Mutations in a nanobody against an L,D-transpeptidase domain

The target was an L,D-transpeptidase catalytic domain-containing protein from Nocardioidaceae. Its site consisted of several strands and adjoining loops, mixing aromatic and aliphatic side chains with charged ones.

The target sequence was: MSGTTSLPPDSGEGRRIVFSEGQQRVWLVDDAGKVVRTYLVSGSLTDNLFEGTYEVFSRSRHAIGIDDSGTMEYFVRFTHGTGGAAIGFHTIPVDDGKPVQTRAELGTPQSHGCIRQARRDAIALWDFAPVGTTVVVTA

The starting nanobody was: EVQLVESGGGLVQAGGSLRLSCAASGSISRIETMGWYRQAPGKQRVVVASISNDGVKFYSNSVKGRFTISRDNAKNTVYLQMNSLKPEDTAVYYCWLLDIRERAYWGQGTQVTVSS

Structure prediction before any mutation:
Amino acid sequence: MSGTTSLPPDSGEGRRIVFSEGQQRVWLVDDAGKVVRTYLVSGSLTDNLFEGTYEVFSRSRHAIGIDDSGTMEYFVRFTHGTGGAAIGFHTIPVDDGKPVQTRAELGTPQSHGCIRQARRDAIALWDFAPVGTTVVVTA
Amino acid sequence: EVQLVESGGGLVQAGGSLRLSCAASGSISRIETMGWYRQAPGKQRVVVASISNDGVKFYSNSVKGRFTISRDNAKNTVYLQMNSLKPEDTAVYYCWLLDIRERAYWGQGTQVTVSS
Repeated sequence: MSGTTSLPPDSGEGRRIVFSEGQQRVWLVDDAGKVVRTYLVSGSLTDNLFEGTYEVFSRSRHAIGIDDSGTMEYFVRFTHGTGGAAIGFHTIPVDDGKPVQTRAELGTPQSHGCIRQARRDAIALWDFAPVGTTVVVTA
Repeated sequence: EVQLVESGGGLVQAGGSLRLSCAASGSISRIETMGWYRQAPGKQRVVVASISNDGVKFYSNSVKGRFTISRDNAKNTVYLQMNSLKPEDTAVYYCWLLDIRERAYWGQGTQVTVSS
């Protein structure tokens, strides 16, 4: 609604995804500038994603994490980390049949690069963000 | 171990064309995405174009309509046809490969210089 869920200032214009590292929150913003969805996520425990404007360059419905660290769905990639691996949005990974974090932990940093989402939010972002969609990363 | 070898860079006048190639060799797991980044002096490395294993292409807004990415899967080679080149396209161009295990590999880079 309003208050702490308000879209960050200076977060770009037009149709875009906005991710706030400080708030651990995503907003989906349509062409008219309306926030059509907002939700808590879990991004990186480390400072390996710079503020800036990026574009979605690839997507995978199913993905296997590096070193067999788990599987995830609805992976939407927009940049790479310092080690060269892709950074993007996806579901909470599942390792050996178990989610690597709880939904209640969304809103706090948990990952080593990517942005973890509840499944219904990952699907919504996937439907929102074909290749070419703008991603704005803020503090 | 995967190696990426770029070729095709060089000096060209504005309005001209170049074609970059990047061949991947070594112990390659299935490729998810290949593409090109570039880095101009004093600037961050940015994505220029990519092509996924299902053929979906991405172009940054600065090159859309002028550059074309294509891929020869049999040779694990990606190409970037660069037309209508501008001085602002001057940069080191890096080939980039992401495999299905989310491991990323970079080429050494090839210089493209566009003179006015």

Residues were numbered sequentially along each chain, not by an antibody scheme. Every structure and every effect on binding came from computation, with nothing measured.

At the start, the binder's Phe58 in CDR2 and Trp96 in CDR3 lay against target Phe57. Its Glu32 and Glu102 formed salt bridges with target Arg77, while framework residues Tyr37 and Trp106 rested on target His80.

The first variant combined Phe58Glu, Glu102Trp and Ala104Gly, and was favored by the calculation. The pose shifted. Binder Glu58 gave up most of the phenylalanine's packing but paired with target Arg59. In CDR3, Trp102 traded the salt bridge to target Arg77 for packing on that residue, Ala63 and Phe75, and hydrogen-bonded to the target backbone at Ile64 and Ala86. Gly104 made a backbone hydrogen bond with target Gly84, where alanine had only packed. The binder's Val47 also reached target Glu55 and Val131, while its Glu32 lost its bonds. No single mutation could yet be credited, and all three entered the working design.

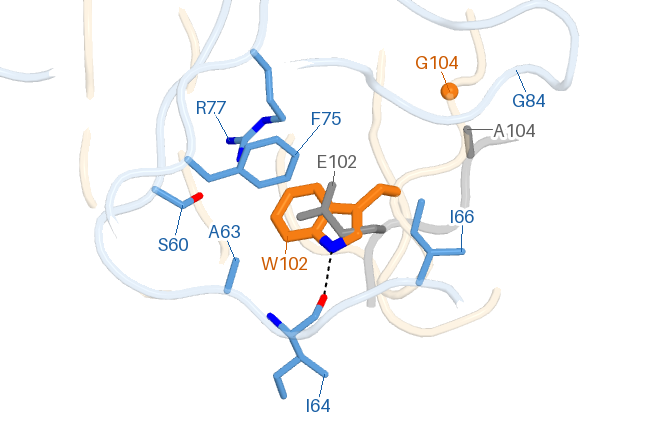
Glu102Trp and Ala104Gly near target Phe75, Arg77 and Gly84, with old side chains gray, new ones orange and target residues blue. Each close-up shows one of several predicted models, with close polar atoms joined by dashes; only those that persist from model to model count as bonds in the text.

With Glu58Thr and Leu98Val, predicted affinity fell sharply. No reliable pose emerged. Threonine could not supply the charge that had paired with target Arg59, and valine may have been too short for the leucine's place among target Phe57, Arg77, His80 and Ala86.

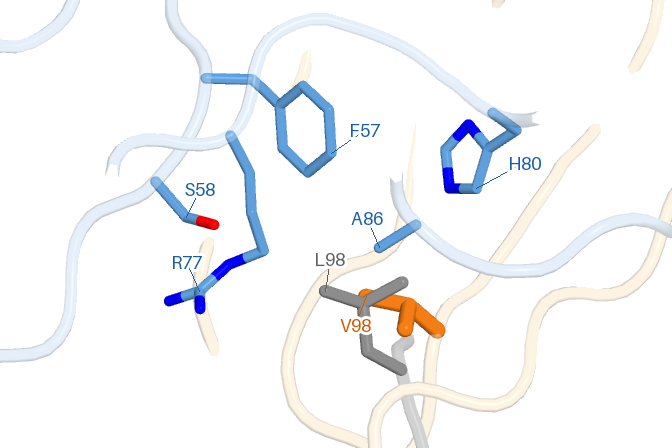
Leu98Val among target Phe57, Arg77, His80 and Ala86.

Tyr59Gly, Arg101Asn and Gly104Phe together were far inferior by the score. Binder position 59 only grazed the target before and after, and Asn101 kept little of the arginine's packing on target Ile66. Phe104 retained the backbone bond and reached target Phe57 and His80, but the binder's Leu98 lost target Ala86. The new ring may have crowded its neighbors.

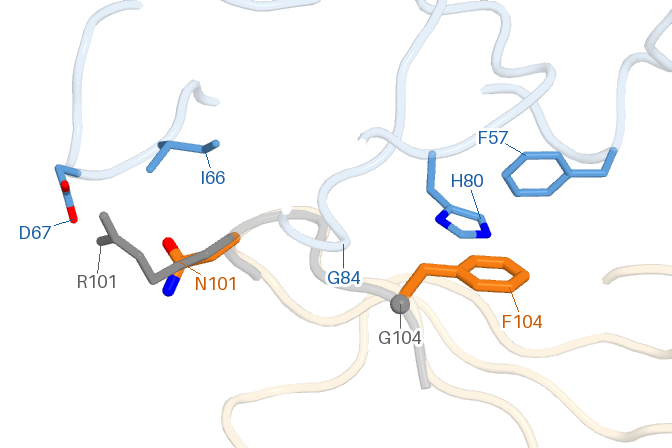
Gly104Phe and Arg101Asn near target Phe57, Ile66, His80 and Gly84.

Leu98Phe with Arg103Glu, both in CDR3, was predicted to destabilize the complex greatly. The binder could not be placed with confidence. Phenylalanine may have overfilled the leucine's space, and glutamate could not donate the side-chain hydrogen bond that arginine might have supplied to the backbone of target Gly83.

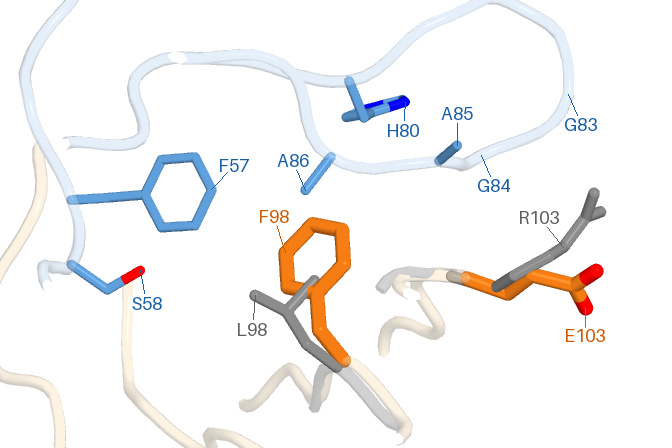
Leu98Phe and Arg103Glu near target Phe57, His80, Gly83 and Ala86.

The combination of Tyr59Met, Arg101Phe and Gly104Gln was strongly disfavored by the calculation. Its pose was uncertain. It had replaced the arginine lying on target Ile66 and put a long side chain where the binder's backbone met target Gly84, and either could have mattered.

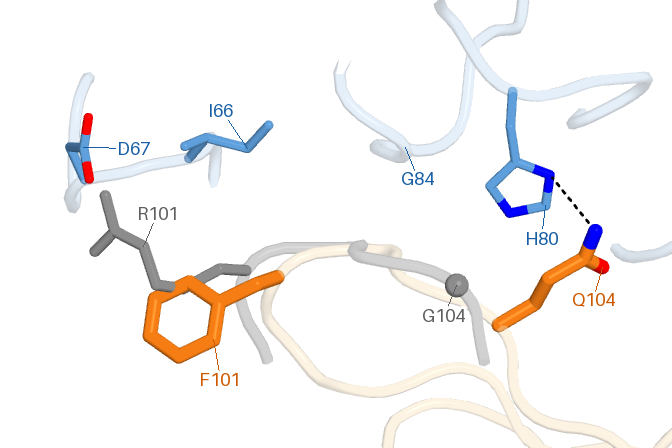
Gly104Gln and Arg101Phe near target Ile66, Asp67, His80 and Gly84.

On its own, Glu58His made predicted affinity fall steeply. No trustworthy complex remained. Histidine carried no negative charge for target Arg59, which suggested that the salt bridge mattered in this pose.

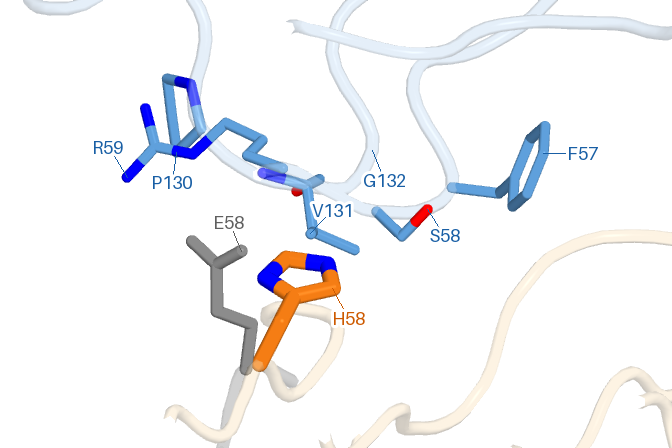
Glu58His laid onto the earlier design's pose, near target Phe57, Arg59 and Val131.

A variant carrying Glu32Phe, Glu58Asp and Trp102Asn was much inferior by the score. It found no settled pose. The binder's Glu32, in CDR1, had no lasting contact to lose. Aspartate kept the charge facing target Arg59 but shortened its reach, and asparagine lacked the broad ring that had covered target Ala63, Phe75 and Arg77.

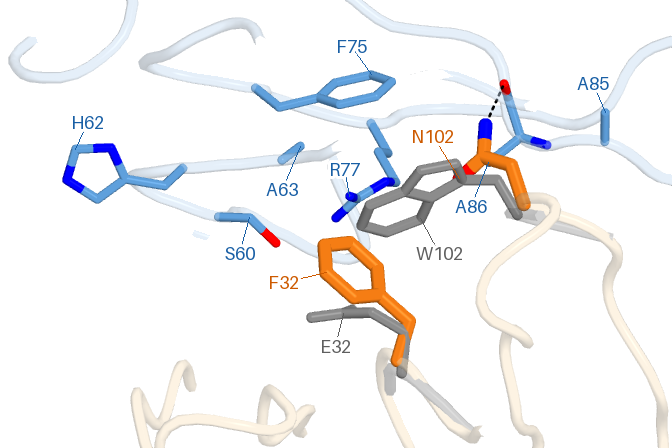
Trp102Asn and Glu32Phe near target Ser60, Ala63, Phe75 and Arg77.

Glu58Phe with Trp102Glu left predicted affinity about unchanged. These reversions shifted the pose and restored much of the original interface. Binder Phe58 spread over target Glu55, Val56, Phe57, Val131 and Gly132, and binder Glu32 and Glu102 again paired with target Arg77. Only Gly104 now differed from the start, so the glycine probably accounted for much of the earlier gain. The working design kept Glu58 and Trp102.

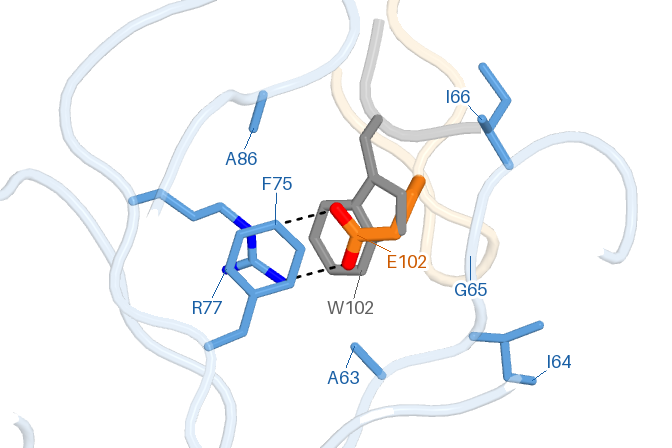
Trp102Glu near target Ala63, Ile64, Phe75 and Arg77.

Ser52Thr, in CDR2, was predicted to stabilize the complex. The serine had made no steady contact, whereas threonine brushed target Arg59 and Ser60. Its extra methyl group may have filled a little space at the rim, though so light a touch explained little. Thr52 joined the working design.

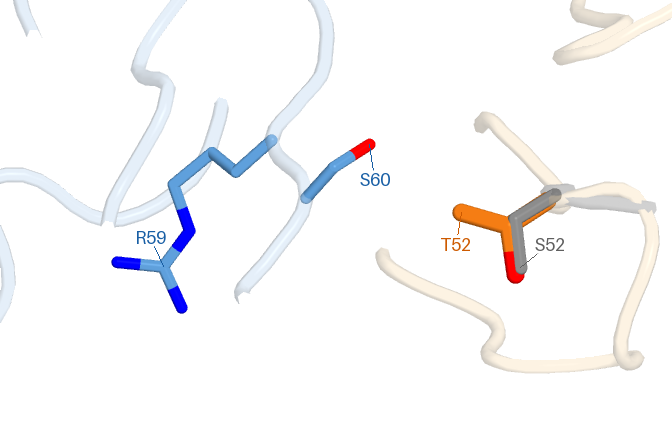
Ser52Thr beside target Arg59 and Ser60.

For Thr33Asp, Ser50Ile and Glu58Pro, predicted affinity fell a long way. The calculation offered no dependable placement. Binder Thr33 had hydrogen-bonded to target Arg77, and Ser50 had sat against target Ser58, where isoleucine may have been too bulky. Proline removed the partner of target Arg59 and could have distorted the binder's strand.

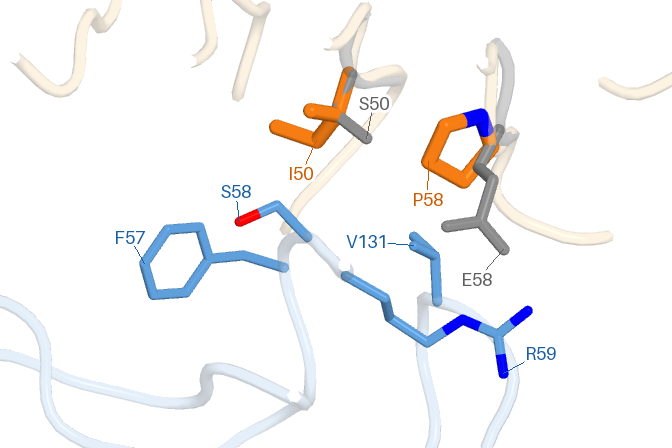
Glu58Pro and Ser50Ile laid onto the earlier design's pose, near target Phe57, Ser58 and Arg59.

Ser50Met, Arg101Lys and Arg103Asn were heavily disfavored by the calculation. The pose was again unresolved. Methionine added bulk against target Ser58. Lysine kept the charge but not the shape of Arg101, which in this working design paired with target Asp67, and asparagine might not have reached target Gly83.

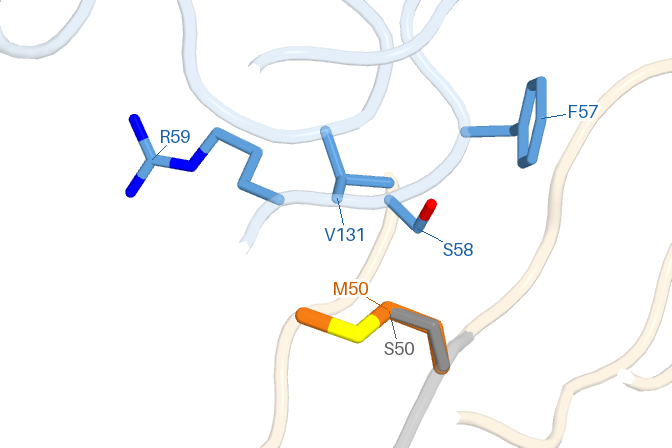
Ser50Met near target Phe57, Ser58, Arg59 and Val131.

Arg101Phe with Trp102Ser was predicted to destabilize the complex substantially. Binder Phe101 lay against target Ile64 and Asp68 but could not form the salt bridge to Asp67. Ser102 kept the backbone bond to target Ala86 and hydrogen-bonded to Arg77, yet the tryptophan's packing was gone. The binder's Leu98 also lost target His80 and Ala86, suggesting a more loosely seated CDR3.

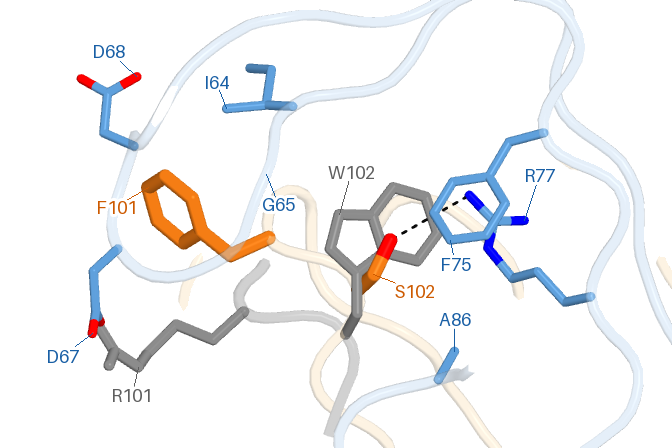
Trp102Ser and Arg101Phe near target Ile64, Asp67, Phe75 and Arg77.

Glu58Gly, Leu98Val and Arg101Glu proved far inferior by the score. No convincing pose was found. The mutations removed the charge facing target Arg59, shortened a central hydrophobic side chain and set an acid near target Asp67, where repulsion was plausible.

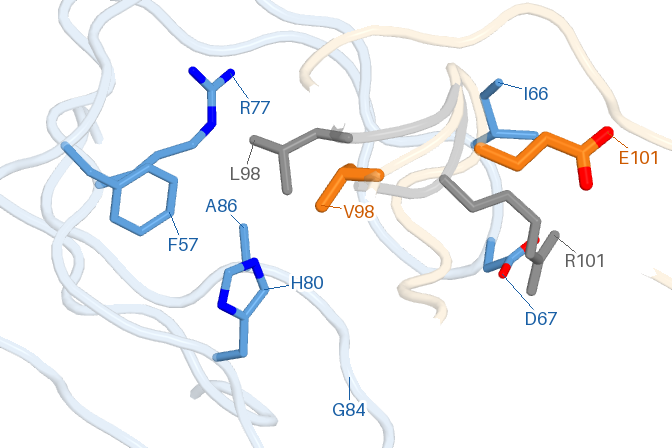
Leu98Val and Arg101Glu near target Phe57, Asp67, Arg77 and His80.

With Thr33Pro and Ile100Val, predicted affinity rose. Binder Pro33 gave up the hydrogen bond to target Arg77 and only skimmed that residue and Ser58, while position 100 had no steady contact either way. The contacts did not explain the gain, though proline might have stiffened CDR1. Both mutations were carried forward.

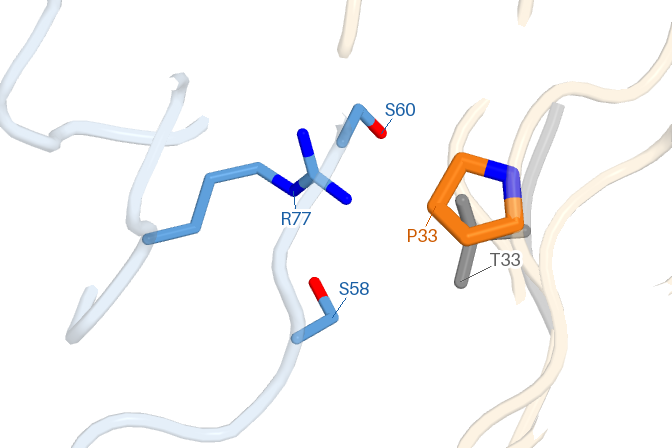
Thr33Pro near target Ser58, Ser60 and Arg77.

Gly104His alone was disfavored by the calculation. Histidine kept the backbone bond to target Gly84 and both packed against and hydrogen-bonded to target His80, but the binder's Trp106 lost its own contact with His80. As with phenylalanine, a larger side chain here seemed to gain contacts at a neighbor's expense.

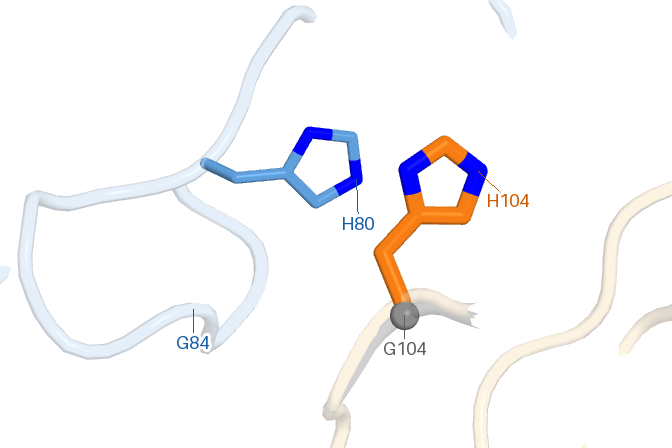
Gly104His beside target His80 and Gly84.

Arg30Met, Pro33Tyr and Trp102His made predicted affinity fall markedly. The binder's placement was unreliable. Its Arg30 had made no steady contact, but tyrosine added bulk near target Ser58 and Arg77, and histidine offered a smaller ring to target Ala63 and Phe75.

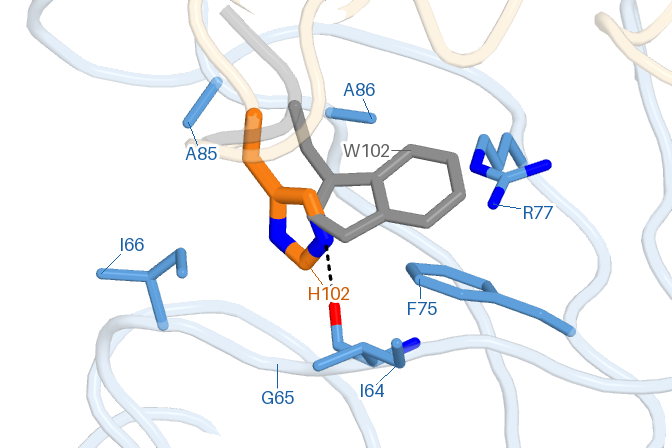
Trp102His near target Ile64, Phe75, Arg77 and Ala86.

The best design overall carried Thr33Pro, Ser52Thr, Phe58Glu, Ile100Val, Glu102Trp and Ala104Gly. It was far superior to the start by the score, and its interface was predicted with confidence.

Its sequence was: EVQLVESGGGLVQAGGSLRLSCAASGSISRIEPMGWYRQAPGKQRVVVASITNDGVKEYSNSVKGRFTISRDNAKNTVYLQMNSLKPEDTAVYYCWLLDVRWRGYWGQGTQVTVSS

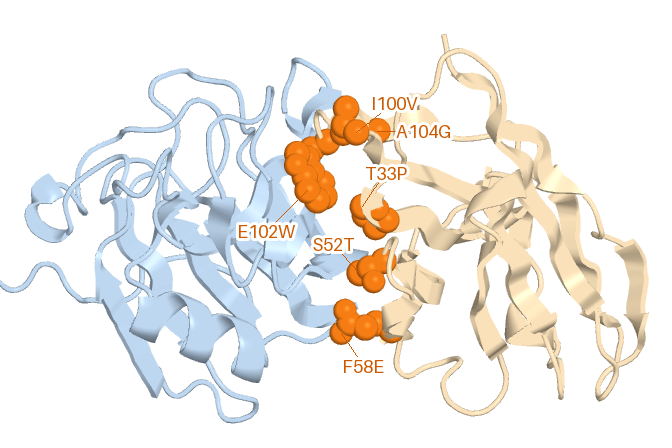
The whole final complex, with the target pale blue, the binder pale orange and side chains that differ from the start as orange spheres.

For this target, the predictions favored a CDR3 whose backbone bonded to target Gly84 and Ala86, with glycine at binder position 104. They favored the binder's Leu98 among target Phe57, Arg77, His80 and Ala86, supported by its Val47 and Trp96 on Phe57 and its Trp106 on His80. At binder positions 58 and 102, glutamate facing target Arg59 suited tryptophan over target Phe75 and Arg77, although phenylalanine at 58 with glutamate at 102 did about as well in a shifted pose. Threonine at 52 was preferred, as was Pro33 together with Val100.

The clearest things to avoid, by these predictions, were a bulky side chain at binder position 104 and histidine at 58 in the Trp102 design. Enlarging Ser50, resizing Leu98, replacing Arg101 or Arg103, and putting serine, asparagine or histidine at 102 also fared poorly, but only alongside other mutations, so those cautions were less certain.